Scientist: The target is the chaperone NapD from Pseudomonadota: MSHEQTEDEGYIGCIVGAVVQLKPDTATETGQQLAACAGVEIHGEDEQSRLVITMEAATSKAALKLTEQIQNMDGVLSVTPVYQHCEENQQQDQQGGWKWR

The starting minibinder is: NNNSNGAFARRVRARVRDQRRTMRRLIPAGKISPELERSFDDALDYLRRNPRISVRGGRRMLKDLQMRLQYGVIAAQ

Here is the predicted structure of the unmutated complex.
Amino acid sequence: MSHEQTEDEGYIGCIVGAVVQLKPDTATETGQQLAACAGVEIHGEDEQSRLVITMEAATSKAALKLTEQIQNMDGVLSVTPVYQHCEENQQQDQQGGWKWR
Amino acid sequence: NNNSNGAFARRVRARVRDQRRTMRRLIPAGKISPELERSFDDALDYLRRNPRISVRGGRRMLKDLQMRLQYGVIAAQ
């Protein structure tokens, strides 16, 4: 998979935090498949086969596609997004309270 | 070093503030751990002291805060 973008982008893109519930009986194999997904990092798991992950994608469309790919994995019971923000069309007006200096 | 301009740093800071606002919306105030609150305060202090941040550094900061937010939400349930 080649990138057509420059090597040093000044964009944040989309970062999505999610909890993934895996089927316990195949959790190790499914977790390995998740770790192999481009843009996915697994940060931890609990004793109930829930994984804390982050997903990175360049656009909101790519983030949605990645989420759907994960939801469709055989050993995945659910994907619950916790937070998503995308630079491209996800504007922010909530700068209250923050100031330079 | 093209990614060290102030525009990128401002976008990272705005995103950290948005994550903190989301934390306060998703987690009841009494259930937000001091450690989670401090994580956001530390990130904002770092950005104040370092008005230039690399793209890799900014993304790493945002992912770390995202991870901590997710654990905070789970703990509050």
């Amino acid at each position: 998979m080649s990138h057509e973008q420059t090597e040093d982008e000044g964009y944040i893109g989309c970062i999505v935090g999610a909890v993934v519930q895996l089927k316990p009986d195949t959790a190790t194999e499914t977790g390995q498949q998740l770790a192999a997904c481009a843009g996915v990092e697994i940060h931890g798991e609990d004793e109930q086969s829930r994984l804390v992950i982050t997903m990175e994608a360049a656009t909101s469309k790519a983030a949605l596609k990645l989420t759907e790919q994960i939801q469709n994995m055989d050993g995945v019971l659910s994907v619950t997004p916790v937070y998503q923000h995308c630079e491209e069309n996800q504007q922010q007006d909530q700068q209250g309270g923050w100031k330079w200096r | 070093n093209n990614n060290s301009n102030g525009a990128f740093a401002r976008r990272v800071r705005a995103r950290v503030r948005d994550q903190r606002r989301t934390m306060r919306r998703l987690i009841p105030a009494g259930k937000i751990s001091p450690e989670l609150e401090r994580s956001f305060d530390d990130a904002l202090d770092y950005l104040r002291r370092n008005p230039r941040i690399s793209v890799r550094g900014g993304r790493r900061m945002l992912k770390d805060l995202q991870m901590r937010l997710q654990y905070g939400v789970i703990a509050a349930q």

All structures and binding effects here are predictions, and none of these binders has been made or tested.

The first round is N3A, in the binder's first helix. What does N3 touch, and how does alanine fare?

Colleague: N3 has no lasting contact with NapD, and the mutation is predicted to be tolerated. Alanine makes none either. The starting design remains the template, the best so far, which only an improvement replaces.

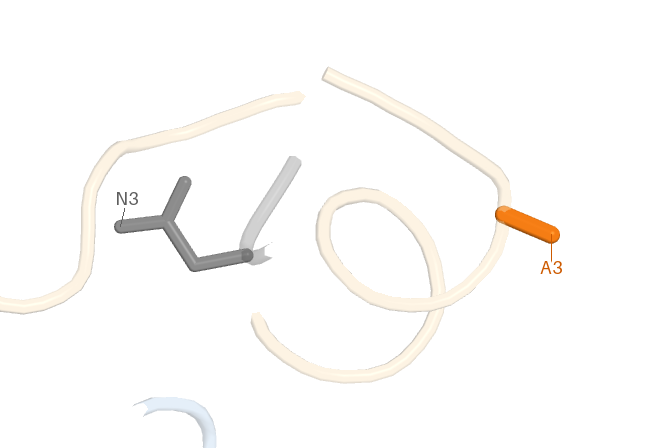
N3A, with the old binder overlaid on the new pose: old side chains are gray, new ones orange and target residues blue, though none is near enough here. Only one of the repeated predictions is pictured each time, with dashes for its possible hydrogen bonds; some don't hold up in repeat predictions, and the text doesn't count them.

Scientist: What about L44G, in the second helix?

Colleague: L44 also lacks a steady target contact. Glycine is predicted to be tolerated, and the template stays. It gains no contact, and binder R11 stops packing against target E87, apparently at little cost.

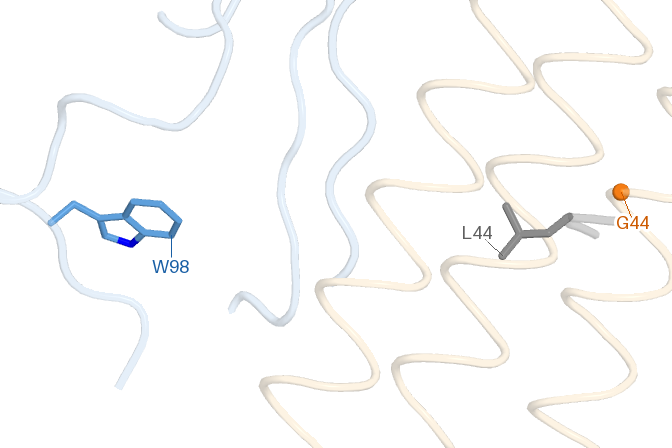
L44G, shown with target W98.

Scientist: K63E reverses a charge in the third helix. What surrounds that lysine?

Colleague: It lies against target I15, E41 and E56, forming salt bridges with the glutamates. The mutation is predicted to be severely damaging. No reliable bound arrangement emerges, probably because attraction to that acidic patch becomes repulsion.

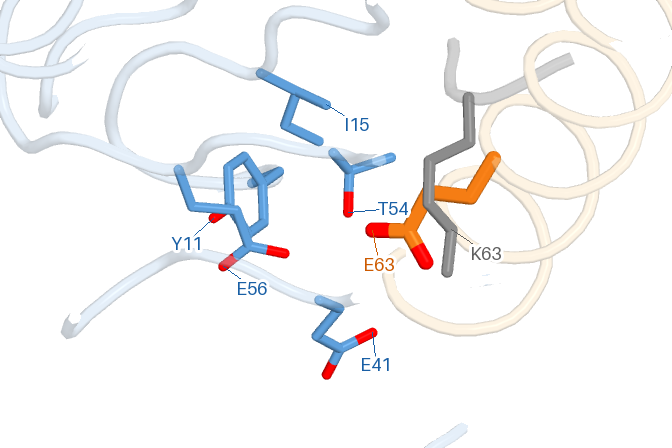
K63E among target Y11, I15, E41, T54 and E56.

Scientist: And K63H, replacing the same salt-bridging lysine?

Colleague: Histidine is predicted to be damaging, though less so, and again the binder cannot be placed with confidence. Shorter and mostly uncharged, it probably avoids repulsion but cannot replace the salt bridges. K63 stays.

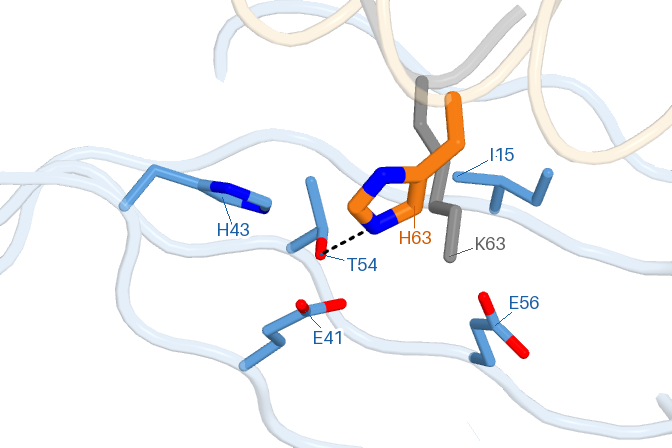
K63H among target I15, E41, H43, T54 and E56.

Scientist: Farther along that helix, what does V73M do?

Colleague: V73 only grazes target V82. The swap is predicted to be tolerated. Methionine rests more fully against V82, but that brings no clear gain and is not kept.

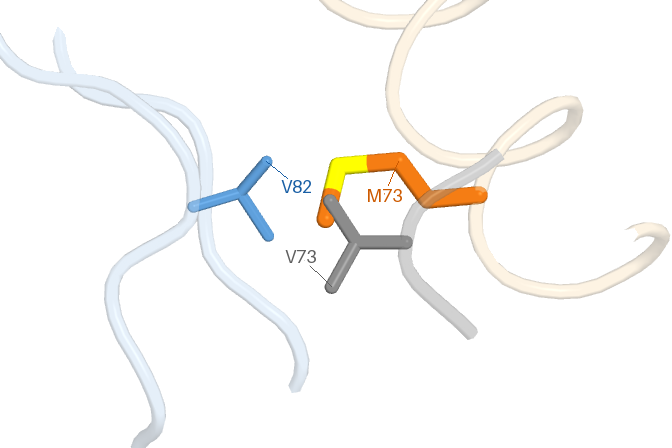
V73M beside target V82.

Scientist: How about R10A/A14D, in the first helix?

Colleague: Neither original residue engages NapD consistently, and the pair is predicted to be neutral. Nor do the replacements engage it, which may explain why the shift in charge matters little.

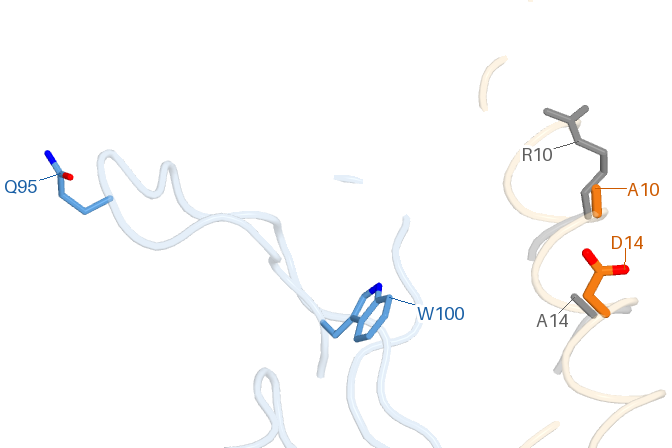
R10A/A14D, shown with target Q95 and W100.

Scientist: What happens with R11M/L44V?

Colleague: Binder R11 hydrogen-bonds to the backbone of target G10 and forms a salt bridge with E87, while L44 has no regular partner on NapD. Together the mutations are predicted to be damaging, leaving the pose uncertain. Losing arginine's polar contacts is the likelier cause, since position 44 accepts glycine, but neither mutation appears alone.

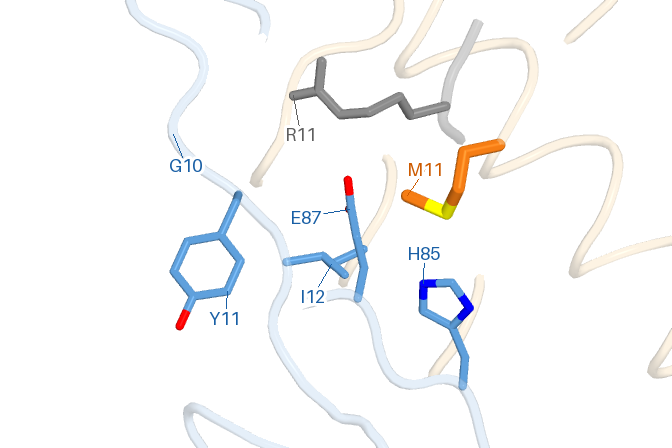
R11M among target G10, Y11, I12, H85 and E87.

Scientist: And R11K/L62K?

Colleague: That changes the same arginine along with L62, which sits in the third helix against target I12 and I15. The combination is predicted to be highly damaging, with no dependable pose. Burying a charge against isoleucines could be costly, and lysine may not reproduce arginine's bonds, but the effects cannot be separated.

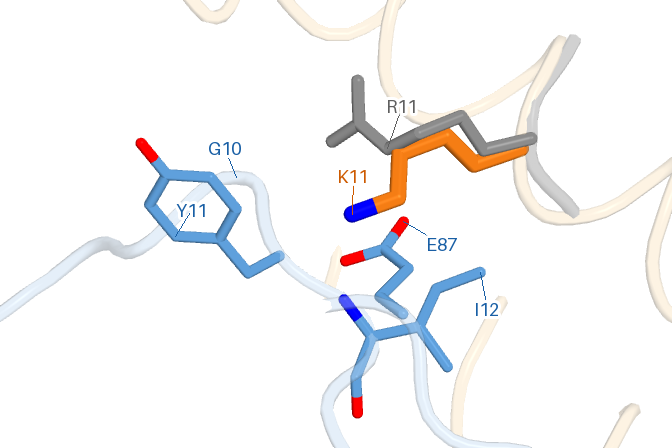
R11K, overlaid on the earlier design's pose, with target G10, Y11, I12 and E87.

Scientist: R17K/R21H replaces two other arginines in the first helix. Do they reach the target?

Colleague: Not persistently, and the pair is predicted to be tolerated. The new side chains also find no steady partner. The template is still the starting design.

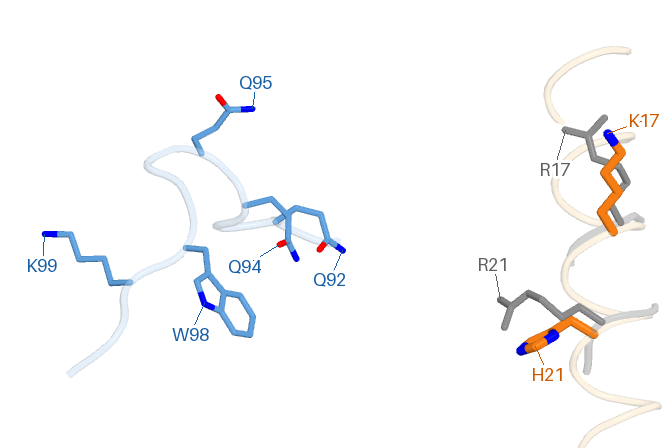
R17K/R21H, shown with target Q92, Q94, Q95, W98 and K99.

Scientist: What about Q70A, in the third helix?

Colleague: Q70 contacts target G17, A18, V52 and V82, and hydrogen-bonds to the backbones of A18 and I53. Alanine is predicted to be strongly advantageous, and this becomes the template. It keeps the contacts with V52 and V82. Binder Q66 trades target G17 and T54 for packing and a backbone hydrogen bond at I15, binder M67 reaches target V52, and binder R15 loses its bond to target H85. A small nonpolar side chain probably lets the helix settle better against the valines of NapD's strands.

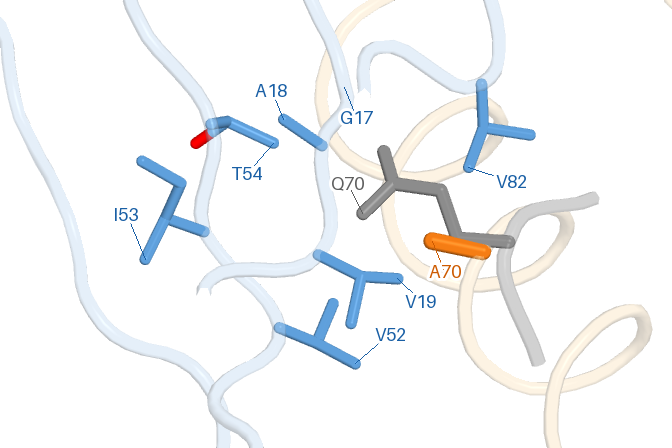
Q70A among target G17, A18, V19, V52, I53, T54 and V82.

Scientist: On that template, how does D18F/Q19I fare?

Colleague: Both first-helix residues lean on target Y83, and D18 hydrogen-bonds to it. The pair is predicted to be tolerated, and is not carried forward. I19 still packs against Y83, whereas F18 only brushes Y83 and H85. A gain and a loss might cancel, or both mutations might matter little.

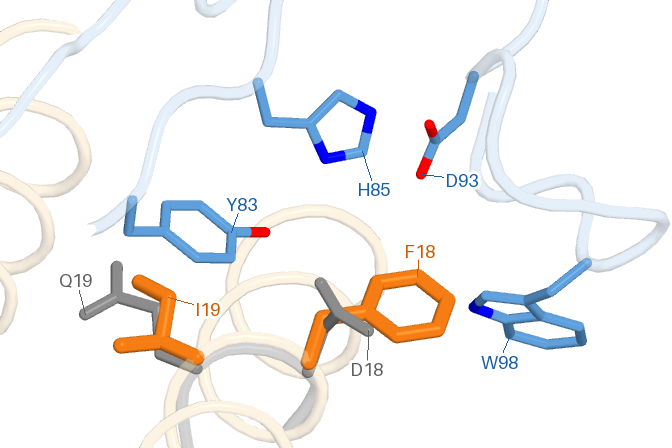
D18F/Q19I, with the old binder overlaid on the new pose, near target Y83, H85, D93 and W98.

Scientist: What does Q66F do?

Colleague: Q66 nestles against target I15 and Y83 and hydrogen-bonds to their backbones. Phenylalanine is predicted to be very damaging. It retains only the packing against Y83, while binder M67 loses target V52 and binder A70 loses target V82. The ring may be too bulky for the helix to sit close.

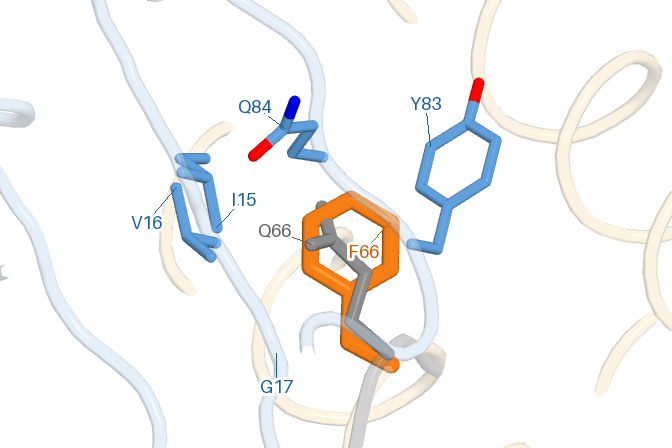
Q66F among target I15, V16, G17, Y83 and Q84.

Scientist: And A70N, where the alanine touches target V52 and V82?

Colleague: That is predicted to be severely damaging, and no convincing pose remains. Like the original glutamine, asparagine is probably too large and polar for this spot. A70 stays.

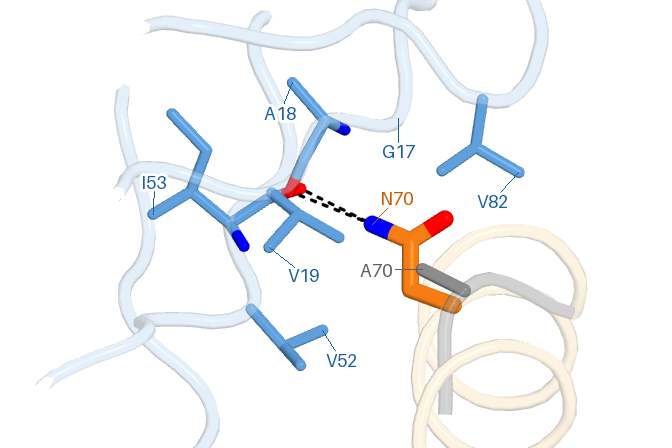
A70N among target G17, A18, V19, V52, I53 and V82.

Scientist: What about F8S/K63R?

Colleague: F8, in the first helix, covers target G10 and I12. K63 has its salt bridges to target E41 and E56 and also touches I15 and T54. This pair is predicted to be strongly damaging. Serine loses steady contact, and arginine keeps only T54 and E56. The binder shifts, its R11 losing the bonds to target G10 and E87, and its A70 leaving target V82. Lost aromatic packing, arginine's different shape or both could be responsible.

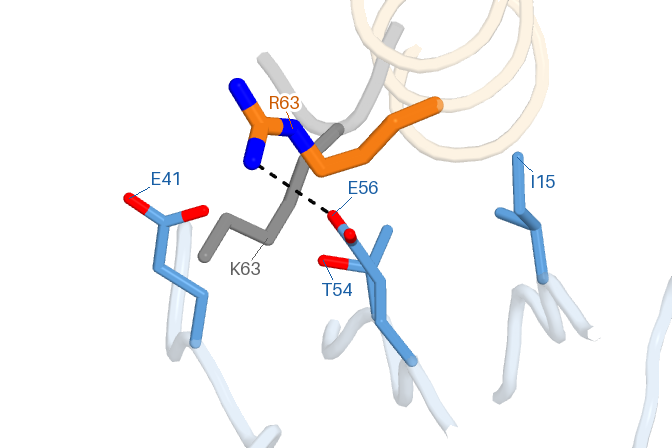
K63R among target I15, E41, T54 and E56.

Scientist: Y71F removes a hydroxyl in the third helix. What is the tyrosine doing?

Colleague: It hydrogen-bonds to the backbones of target H43 and G44 and rests on H43 and V52. The mutation is predicted to be advantageous and joins the template. Phenylalanine packs against H43, G44 and V52, although binder M67 loses V52. The ring seems to be what counts, and the hydroxyl's bonds may not repay the cost of removing it from water.

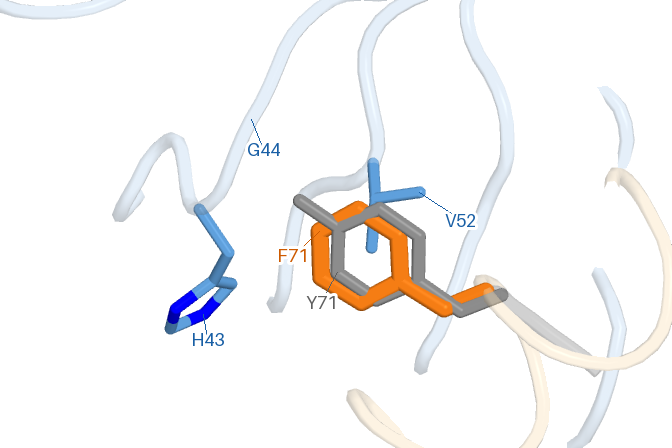
Y71F beside target H43, G44 and V52.

Scientist: How does R15V/Q19I turn out, back in the first helix?

Colleague: In this template R15 hydrogen-bonds to target Y83 and touches H85, while Q19 lies against Y83. The pair is predicted to be advantageous, and both are carried forward. V15 packs against Y83 and H85, and I19 against Y83. Nonpolar side chains plausibly suit those rings, though neither mutation can take the credit alone.

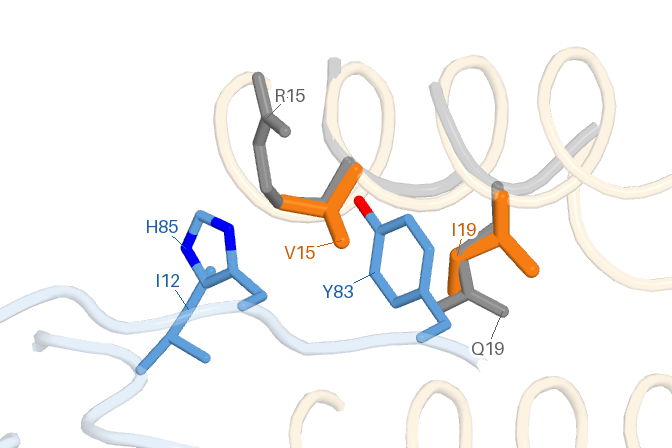
R15V/Q19I beside target I12, Y83 and H85.

Scientist: What about Q66A, replacing the glutamine bonded to the backbones of target I15 and Y83?

Colleague: It is predicted to be tolerated, and the template keeps Q66. Alanine merely skims target G17 and V82, so those hydrogen bonds seem dispensable. That points to bulk as the problem with phenylalanine.

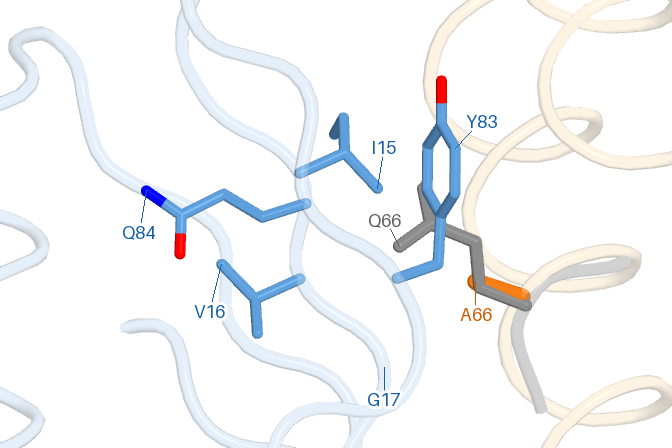
Q66A among target I15, V16, G17, Y83 and Q84.

Scientist: And A7F, early in the first helix?

Colleague: A7 has no sustained contact with NapD. The mutation is predicted to be neutral and is not kept. Even the larger ring finds no steady partner.

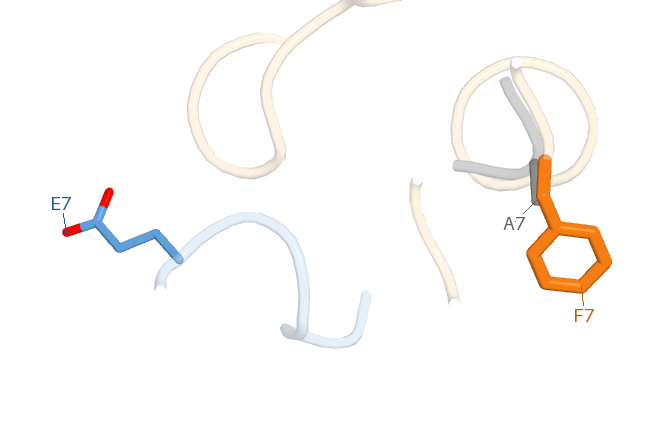
A7F, shown with target E7.

Scientist: What happens with I19F/Q66W?

Colleague: I19 rests on target Y83, and Q66 has its packing and backbone bonds at target I15 and Y83. The pair is predicted to be highly damaging. F19 still touches Y83, and W66 spreads across target G17, A18, V52, I53, V82 and Y83, but binder V15 and D18 lose Y83. Tryptophan may crowd the interface, consistent with Q66F, though I19F could contribute.

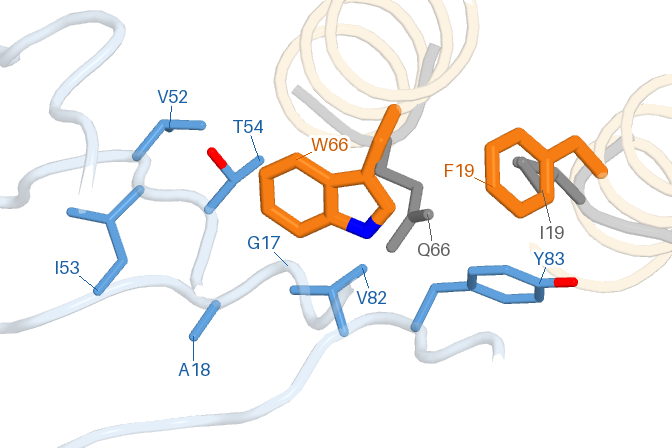
I19F/Q66W among target G17, A18, V52, I53, T54, V82 and Y83.

Scientist: Which design comes out best overall?

Colleague: The one carrying R15V/Q19I/Q70A/Y71F, predicted to be far better than the start, with a confidently modelled interface. Its sequence is: NNNSNGAFARRVRAVVRDIRRTMRRLIPAGKISPELERSFDDALDYLRRNPRISVRGGRRMLKDLQMRLAFGVIAAQ

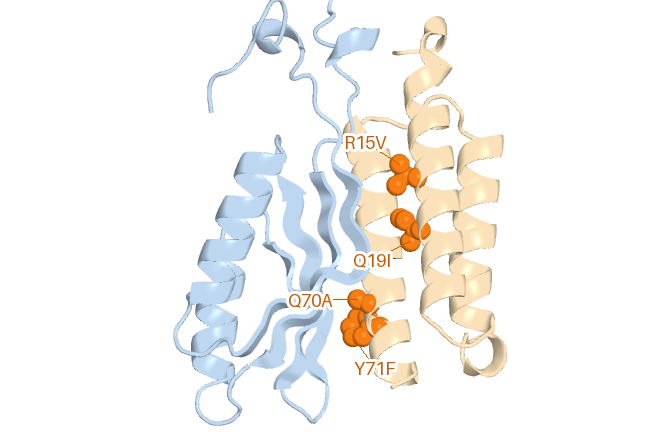
The final complex, with NapD pale blue, the binder pale orange and side chains that differ from the start as orange spheres.

Scientist: So what does NapD want from a binder?

Colleague: The predictions favor a third helix lying close against NapD's strands. On the binder, that means a small nonpolar alanine at 70 facing target V52 and V82, phenylalanine at 71 over target H43, G44 and V52, and lysine at 63 pairing with target E41 and E56. Position 66 accepts glutamine or alanine.

Paired mutations give less certain support for nonpolar residues at binder positions 15 and 19 around target Y83, for binder F8 and L62 against target I12, and for binder R11 reaching target G10 and E87. Mutations at positions without steady contacts make little difference.

The predictions argue against glutamate or histidine at binder position 63, large aromatic rings at 66 and polar amides at 70. On this surface, they favor a close fit with matching chemistry over simply adding contacts or hydrogen bonds.